The target is a resolvase/invertase-type recombinase catalytic domain-containing protein from Nocardia.

Target sequence: MGSEPTALGYLRRDVSGAQRAWDTTQIRNLAKRLGYHLLTTVEYDAATEDPVGQLISMVQAHGLEALITPTLDHLEGNAEPLVNSCDIITARPEHTYARWAIPQYDTGA

Starting antibody Fv, with heavy and light chains each numbered sequentially: VH: QVQLQQSAAELARPGASVKMSCKASGYTFTGYNMHWIKQRPGQGLEWIGYINPKYGRAEYNQKFRDKTTLTADKSSSTAYMQLSSLTSEDSAVYYCARVDRKLDGFDYWGQGTLVTVSA VL: QAVVTQESALTTSPGETVTLTCRSSTGRVFHIGGANWVQEKPDHLFTGLIGGTSKRVPGVPARFSGSLIGDKAALTITGAQTEDEAIYFCALRSGNTAVFGGGTKLTVL

Backbone model:
């Protein structure tokens, strides 16, 4: 028997604002509907140092297959910095940014 | 109109190599990953891998990593797949297919290239 | 290694609704949020139908829809037509790779 895939929830508190509790709930519900085990939801803010690097470290440390976030605005409108490490899933609109479908930036050149 | 035109059928002997092509037209070639799929007679489909034509990087199903080489030529909008060390298990039809990032899925398929490996 | 399972054959009649299913044979779904459906007609004519589990490829008739039903991906044809007689393959993603099911032969009598 294989295990269900693991995901990380992510939001920026300064982007969610008054909707933070709703955003947290939406992340949990989306993970369940898509068949992910949600490890936790990480909440950063504008003062967080190197947020992309920290997310990559968590993805690698736990073998996570996806990062789930309310909107792409929490990633400054750009999934590309993280998509090399895992799928990026947004809730509004519901969309999966998957490596197999998105040309990856070649940092090894 | 998006089209993927694949090269003609190949007849090869065991131990040889073949290289087939998939010429893309009607869209920006470097904007979409190109996938390759194997279909043996009377059997289902096996996903082989894809090439990122913008950077020339390929990802492979582990089963096919030592069998296949995926490349792309941006100037001719053409993706290539080479099969090496052919055996009868390689006799199949091989397809290229485009994956669209908004759909997260296959949208356009080539017509297939038949490879027959015969002693 | 994971195996993706589909019904081997289904029979329907013009105007009826038919649902094809797709799941992991290990009893767990690796990732069905990115399920794909593809149609094969005679002489190896392949056409994409559904990507991202529920997103119809442009030009595909509206009678085709994709969804999740429990631990399975599903393709529903509402009001089947004789030209829908074909083999239907699903693919489920695992990370940046994919596994095709064995295909369902749909007969429309």
């Amino acid at each position: 028997m294989g295990s269900e895939p693991t995901a990380l929830g992510y939001l920026r508190r300064d982007v969610s604002g008054a909707q933070r509790a709703w955003d947290t709930t939406q992340i949990r519900n989306l993970a369940k509907r898509l068949g992910y085990h949600l490890l936790t939801t990480v909440e950063y803010d504008a003062a967080t140092e190197d947020p992309v690097g920290q997310l990559i470290s968590m993805v690698q440390a736990h073998g996570l297959e996806a990062l789930i976030t309310p909107t792409l605005d929490h990633l400054e409108g750009n999934a590309e910095p993280l998509v090399n490490s895992c799928d990026i899933i947004t809730a509004r609109p519901e969309h999966t940014y998957a490596r197999w479908a998105i040309p990856q930036y070649d940092t090894g050149a | 109109q998006v089209q993927l035109q694949q090269s003609a059928a190949e007849l090869a002997r065991p131990g040889a190599s073949v290289k087939m092509s998939c010429k893309a037209s009607g869209y920006t070639f470097t904007g979409y990953n190109m996938h390759w799929i194997k279909q043996r007679p009377g059997q289902g489909l096996e996903w082989i891998g894809y090439i990122n034509p913008k950077y020339g990087r390929a990802e492979y199903n582990q089963k096919f990593r030592d069998k296949t080489t995926l490349t792309a030529d941006k100037s001719s909008s053409t993706a290539y797949m080479q099969l090496s060390s052919l055996t009868s298990e390689d006799s199949a039809v091989y397809y290229c297919a485009r994956v669209d990032r908004k759909l997260d899925g296959f949208d356009y398929w080539g017509q297939g290239t038949l490879v027959t490996v015969s002693a | 290694q994971a195996v993706v399972t589909q019904e081997s054959a289904l029979t329907t009649s013009p105007g009826e609704t038919v649902t094809l299913t797709c799941r992991s044979s290990t009893g767990r779904v690796f990732h069905i949020g990115g399920a794909n459906w593809v149609q094969e007609k005679p002489d190896h004519l392949f056409t994409g139908l559904i990507g991202g589990t529920s997103k119809r490829v442009p030009g595909v008739p509206a009678r085709f829809s994709g969804s999740l039903i429990g631990d399975k991906a599903a393709l529903t044809i509402t009001g089947a037509q004789t030209e829908d007689e074909a083999i239907y393959f699903c693919a489920l993603r695992s990370g940046n790779t994919a596994v095709f099911g064995g295909g369902t032969k749909l007969t429309v009598l």

All structures and outcomes here come from computation, and nothing about binding has been measured.

## Step 1: Light Arg93

Tyrosine goes in place of light Arg93, in CDR-L3, and the design scores below the start. The change trades a flexible, positively charged side chain for a neutral aromatic ring. Neither version settles on the target in a reliable orientation, so there are no contacts to explain the difference. Arginine stays.

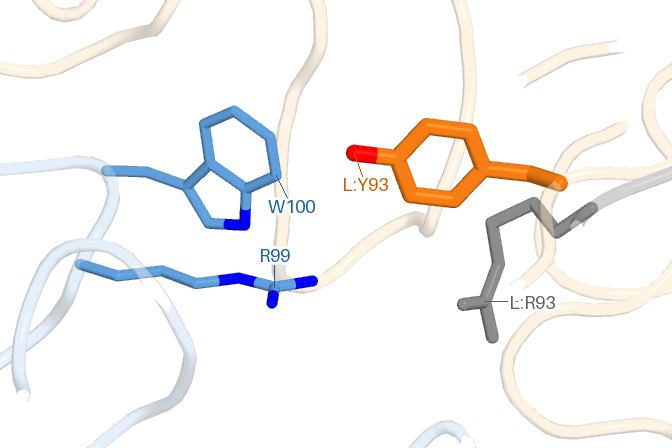
Tyrosine in place of light Arg93 near target Arg99 and Trp100, with the old binder laid onto the new pose; in the close-ups the old side chain is gray, the new one orange and the target's residues blue. Throughout, dashed lines are the polar contacts of just the one model drawn; the text follows the consensus of the predictions, so the two can differ.

## Step 2: Heavy Arg101

With serine in place of heavy Arg101, in CDR-H3, the predicted effect is strongly positive. The arginine version has no dependable placement, whereas the serine sits against target Pro103 and Gln104 and hydrogen-bonds to the backbone of Gln104. A short polar side chain probably lets CDR-H3 lie close to this target loop, where a long charged one would be hard to accommodate. This becomes the best design so far.

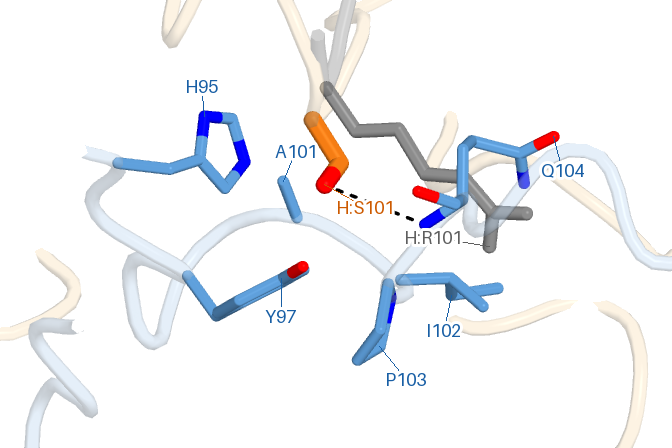
Serine in place of heavy Arg101, with target His95, Tyr97 and Ala101 through Gln104.

## Step 3: Heavy Phe106

Tryptophan in place of heavy Phe106, also in CDR-H3, scores about level with the best design so far. Both rings pack against target Trp100. The larger indole is tolerated but finds no new partner, which suggests that phenylalanine already supplies the aromatic surface this spot can use. Phenylalanine is retained.

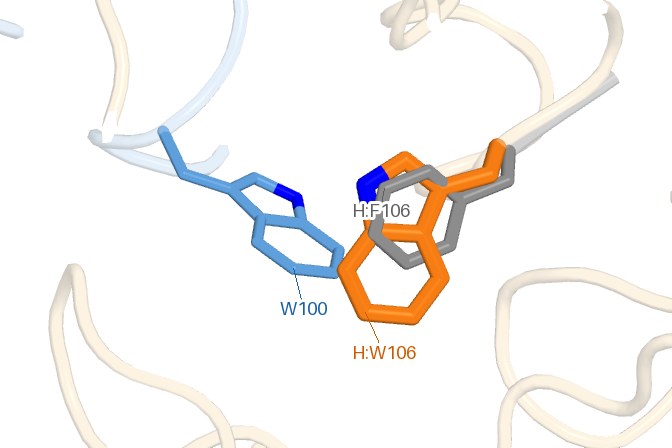
Tryptophan in place of heavy Phe106, beside target Trp100.

## Step 4: Heavy Asp104

Putting asparagine in place of heavy Asp104, in CDR-H3, has a positive predicted effect. The aspartate hydrogen-bonds to target Trp100, while the asparagine bonds to the backbone of target Thr96, in a strand. The two side chains have nearly the same shape, but the amide is neutral and can donate hydrogen bonds as well as accept them. That plausibly suits an exposed stretch of backbone, and it avoids the cost of shielding a charge from water. Asparagine is carried forward along with heavy Ser101.

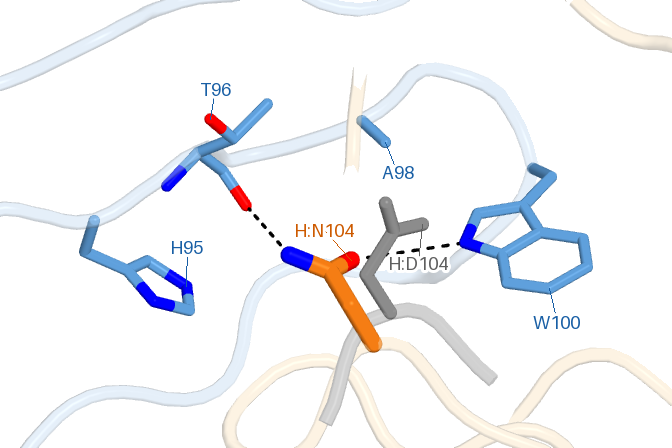
Asparagine in place of heavy Asp104, with target His95, Thr96, Ala98 and Trp100.

## Step 5: Heavy Asn104

Threonine in place of heavy Asn104 scores far below the best design so far. The hydrogen bond to the target Thr96 backbone disappears, and the threonine rests on target Ala98 instead. Heavy Ser101 picks up a bond to the backbone of target Ile102, evidently without compensating. Threonine is polar too, but it branches early and holds its hydroxyl closer to the main chain, so it may lack the reach of the amide. Asparagine remains.

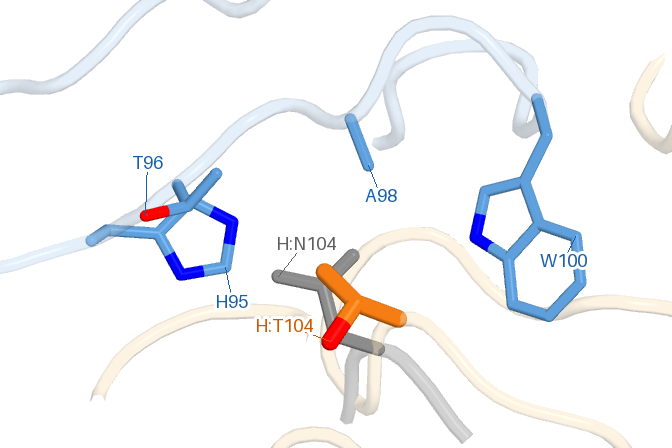
Threonine in place of heavy Asn104, with target His95, Thr96, Ala98 and Trp100.

## Step 6: Light Asn36

For tyrosine in place of light Asn36, in CDR-L1, the predicted effect is negative. Asparagine packs against target Trp100, and tyrosine keeps that contact while adding a hydrogen bond to it. Heavy Trp47 also comes against target Trp100, and light His31 reaches target Pro5 and Tyr36. However, heavy Tyr50 loses its hydrogen bond to the backbone of target Arg99. The larger ring may disturb how the target loop is seated, at a cost the added contacts do not repay. The change is dropped.

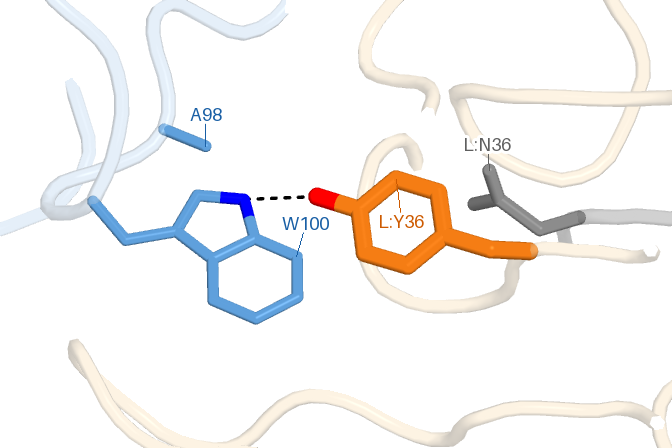
Tyrosine in place of light Asn36, near target Ala98 and Trp100.

## Step 7: Heavy Asp100

Glutamate in place of heavy Asp100, in CDR-H3, makes essentially no predicted difference. Either acid only grazes target Gln104. The extra methylene extends the same charge without bringing it to a partner, consistent with a side chain at the margin of the interface. Aspartate stays.

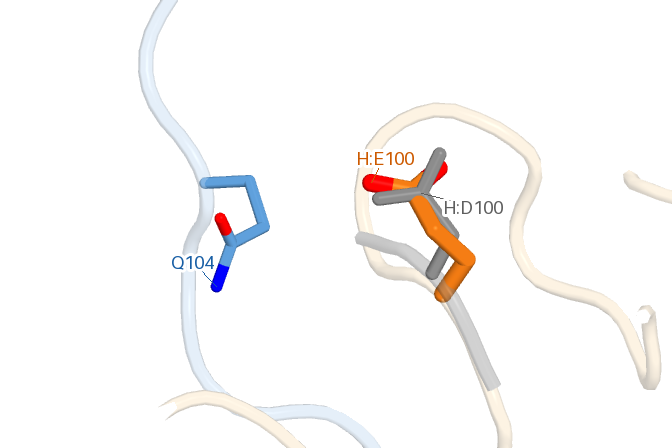
Glutamate in place of heavy Asp100, near target Gln104.

## Step 8: Heavy Asn104

When tyrosine goes in place of heavy Asn104, the design scores far below the best so far. Where asparagine bonds to the target Thr96 backbone, tyrosine leaves the whole complex without a reliable arrangement, perhaps because the ring is too large for the space. Taken with aspartate and threonine, this points to a need for a neutral polar group with just the right reach. Asparagine is kept.

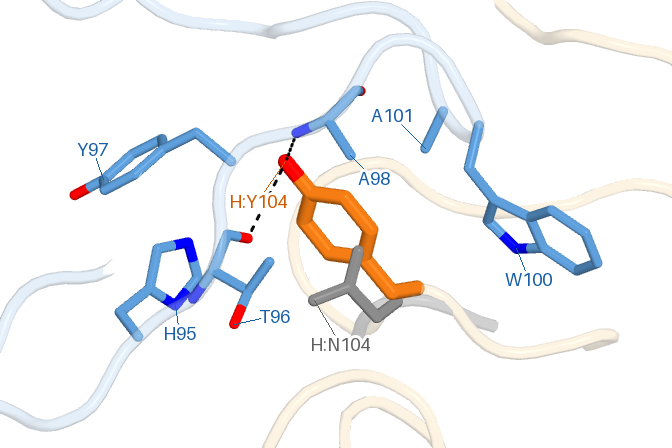
Tyrosine in place of heavy Asn104, with target His95 through Ala101.

## Step 9: Light Gly95

Aspartate in place of light Gly95, in CDR-L3, has a strongly negative predicted effect. The glycine only brushes target Arg99, and although an acid might be expected to pair with that arginine, the aspartate holds no consistent target contact. Instead the binder shifts. Heavy Asn33 comes off target Ala101, heavy Ser101 stops packing on target Gln104, and heavy Asn104 loses its bond to the target Thr96 backbone. Heavy Ser101 does gain a bond to the target Ile102 backbone. Glycine may be needed for its small size or its backbone freedom, and it stays.

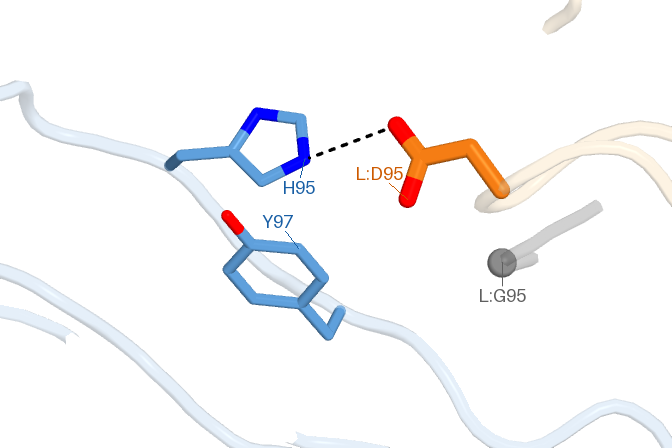
Aspartate in place of light Gly95, with target His95 and Tyr97 and the old binder laid onto the new pose.

## Step 10: Heavy Tyr32

Arginine in place of heavy Tyr32, in CDR-H1, scores below the best design so far. The tyrosine packs against target Gln104, but the arginine finds no lasting partner. Next door, heavy Asn33 gives up its packing on target Ala101 and bonds to the target Arg99 backbone, while heavy Glu59 forms a salt bridge with that arginine. A flat ring seems to support the glutamine better than a mobile charged chain does, and the new polar contacts apparently cannot make up the loss. Tyrosine is retained.

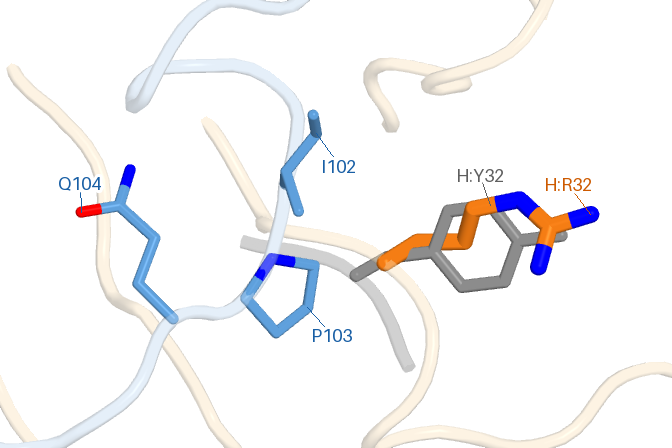
Arginine in place of heavy Tyr32, with target Ile102, Pro103 and Gln104.

## Step 11: Light Arg93

The predicted effect of aspartate in place of light Arg93 is strongly negative. In the best design so far, this arginine forms a salt bridge with target Asp87 and packs on target Ala98 and Trp100, despite lying near the like charge of target Arg99. Aspartate keeps only the Trp100 contact, though light Phe30 newly touches target Pro5. The likely problem is that the short acid loses both the reach and the charge needed for target Asp87. Tyrosine, also unable to form that bridge, scored below arginine earlier, although without a trustworthy structure. Arginine remains.

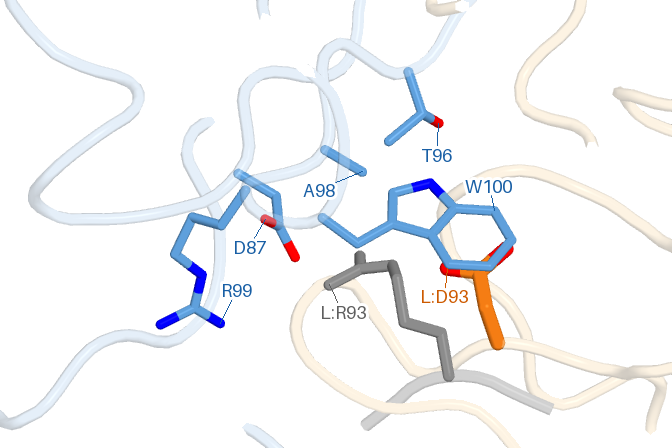
Aspartate in place of light Arg93, with target Asp87, Thr96, Ala98, Arg99 and Trp100.

## Step 12: Heavy Val99

With glutamate in place of heavy Val99, in CDR-H3, the design scores far below the best so far. Valine packs against target Trp100 and Ala101, and with glutamate the binder no longer has a well-defined position. A carboxylate pressed against these largely nonpolar side chains would give up water without gaining a counter-charge, which is a reasonable explanation. Valine stays.

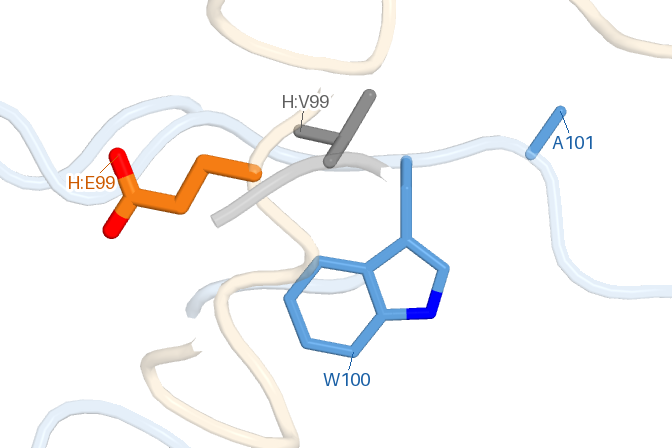
Glutamate in place of heavy Val99, beside target Trp100 and Ala101.

## Step 13: Light Ile32

Arginine in place of light Ile32, in CDR-L1, scores above the best design so far. Isoleucine packs only on target Tyr36. Arginine keeps that contact, adds target Pro5, and hydrogen-bonds to the backbone of target Leu34 and Gly35, while its own backbone bonds to target Thr96. Light Phe30 also settles onto target Leu34 and Gly35, although light Asn36 comes away from target Trp100.

Here a target helix runs out into a loop, and such places often expose carbonyl oxygens that suit a guanidinium group. The arginine probably helps by reaching them while its long stem preserves the packing. It is carried forward.

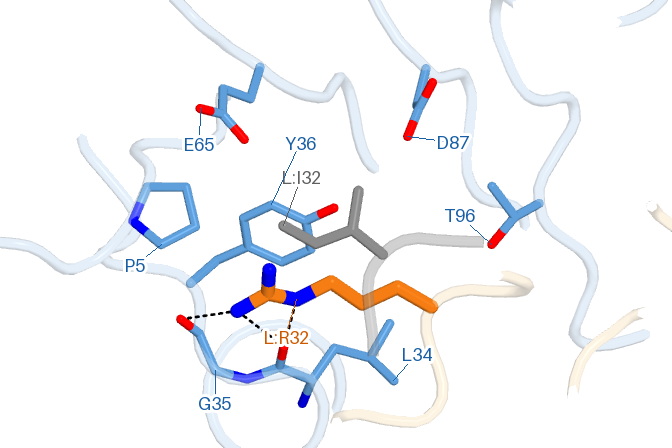
Arginine in place of light Ile32, with target Pro5, Leu34, Gly35, Tyr36, Glu65, Asp87 and Thr96.

## Step 14: Light Ser94

Lysine in place of light Ser94, in CDR-L3, gives a strongly negative predicted effect. Neither side chain stays in touch with the target, so direct contacts do not explain it. Elsewhere, light Phe30 leaves target Leu34 and Gly35, and heavy Lys54 loses its salt bridge to target Glu80. In exchange, heavy Glu59 pairs with target Arg99 and light Arg32 packs on target Leu34. The lysine may act indirectly, by altering the neighboring loops. Serine is kept.

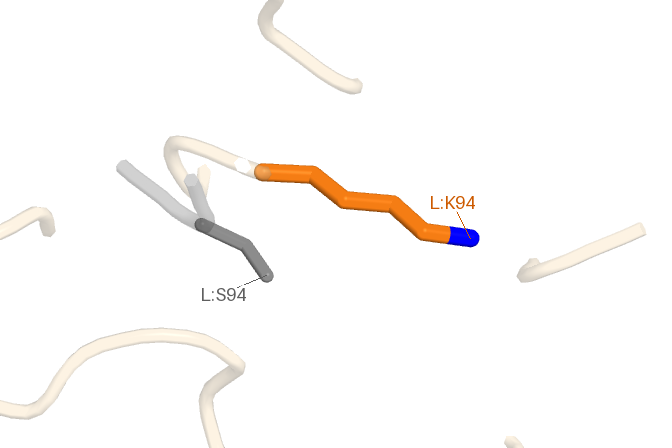
Lysine in place of light Ser94, with no target residue close enough to be drawn.

## Step 15: Light Phe30

A design with lysine in place of light Phe30, in CDR-L1, scores below the best so far. Phenylalanine covers target Leu34 and Gly35, while lysine touches only Leu34. Light Arg32 also loses its bond to the target Gly35 backbone, and the salt bridge between heavy Lys54 and target Glu80 goes. A broad ring probably fits this surface better than a thin charged chain, and may help steady the nearby arginine. Phenylalanine stays.

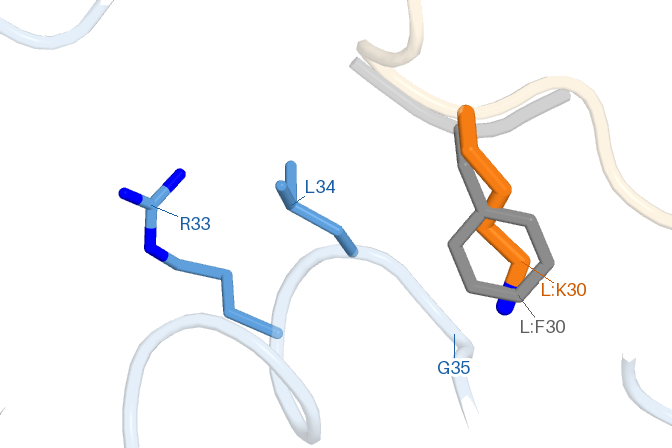
Lysine in place of light Phe30, with target Arg33, Leu34 and Gly35.

## Step 16: Heavy Asp100

The predicted effect of asparagine in place of heavy Asp100 is about neutral. Neither residue makes a persistent target contact. Heavy Asn104 loses a hydrogen bond to target Trp100, which it makes in the best design so far, with no evident penalty. Since glutamate was also tolerated, neither charge nor exact length seems important here. Aspartate is retained.

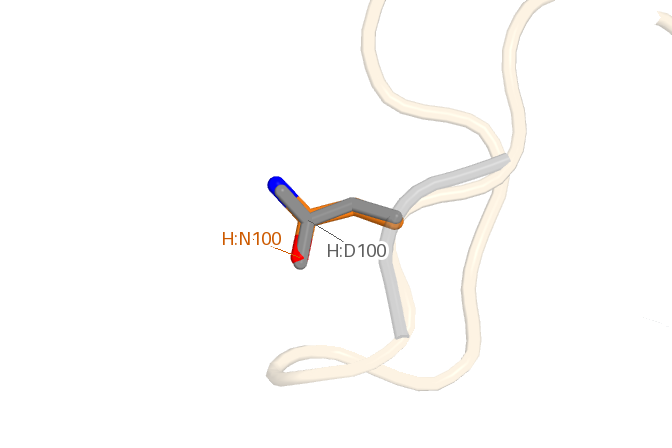
Asparagine in place of heavy Asp100, with no target residue close enough to be drawn.

## What this target wants

The best design overall comes from step 13 and combines heavy Ser101, heavy Asn104 and light Arg32. It scores far above the start and has a confidently predicted interface.

Final sequence: VH: QVQLQQSAAELARPGASVKMSCKASGYTFTGYNMHWIKQRPGQGLEWIGYINPKYGRAEYNQKFRDKTTLTADKSSSTAYMQLSSLTSEDSAVYYCARVDSKLNGFDYWGQGTLVTVSA VL: QAVVTQESALTTSPGETVTLTCRSSTGRVFHRGGANWVQEKPDHLFTGLIGGTSKRVPGVPARFSGSLIGDKAALTITGAQTEDEAIYFCALRSGNTAVFGGGTKLTVL

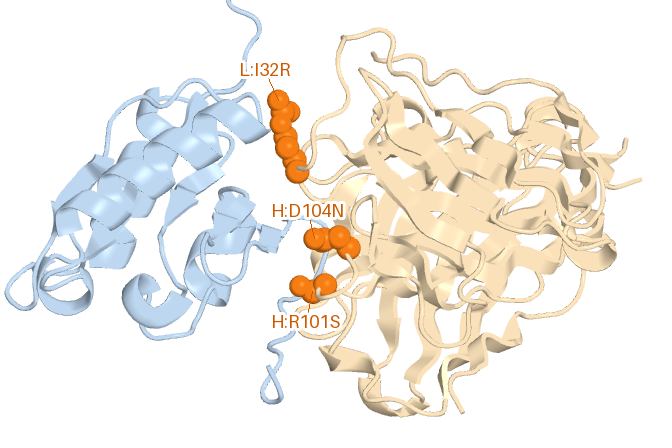
The whole final complex, with the target pale blue, the binder pale orange and the side chains that differ from the start as orange spheres.

The predictions favor a binder that encloses target Trp100 and grips the backbone around it. Heavy His35, Tyr50, Val99 and Phe106 pack on the tryptophan along with light Arg93 and Ala98, while heavy Asn33, His35 and Tyr50 hydrogen-bond to the backbone of that loop. Here the models prefer a nonpolar residue at heavy 99 and accept either aromatic tried at heavy 106.

In CDR-H3, they favor a small polar residue at heavy 101 against target Pro103 and Gln104, and a neutral amide at heavy 104 for the target Thr96 backbone. Rings are preferred at heavy 32 and light 30, facing target Gln104 and target Leu34 and Gly35, respectively. Arginine is favored where it has specific partners: at light 32 for the backbone at the helix end, and at light 93 for target Asp87. Heavy Lys54 and Arg57 add polar contacts to target Glu80 and Asn84, though neither was varied.

The predictions argue against charge at heavy 99, arginine at heavy 101, tyrosine at heavy 104 or light 36, and large or charged replacements for light Ser94 and Gly95. They also suggest that new contacts are a poor trade when they unseat the existing packing and backbone hydrogen bonds.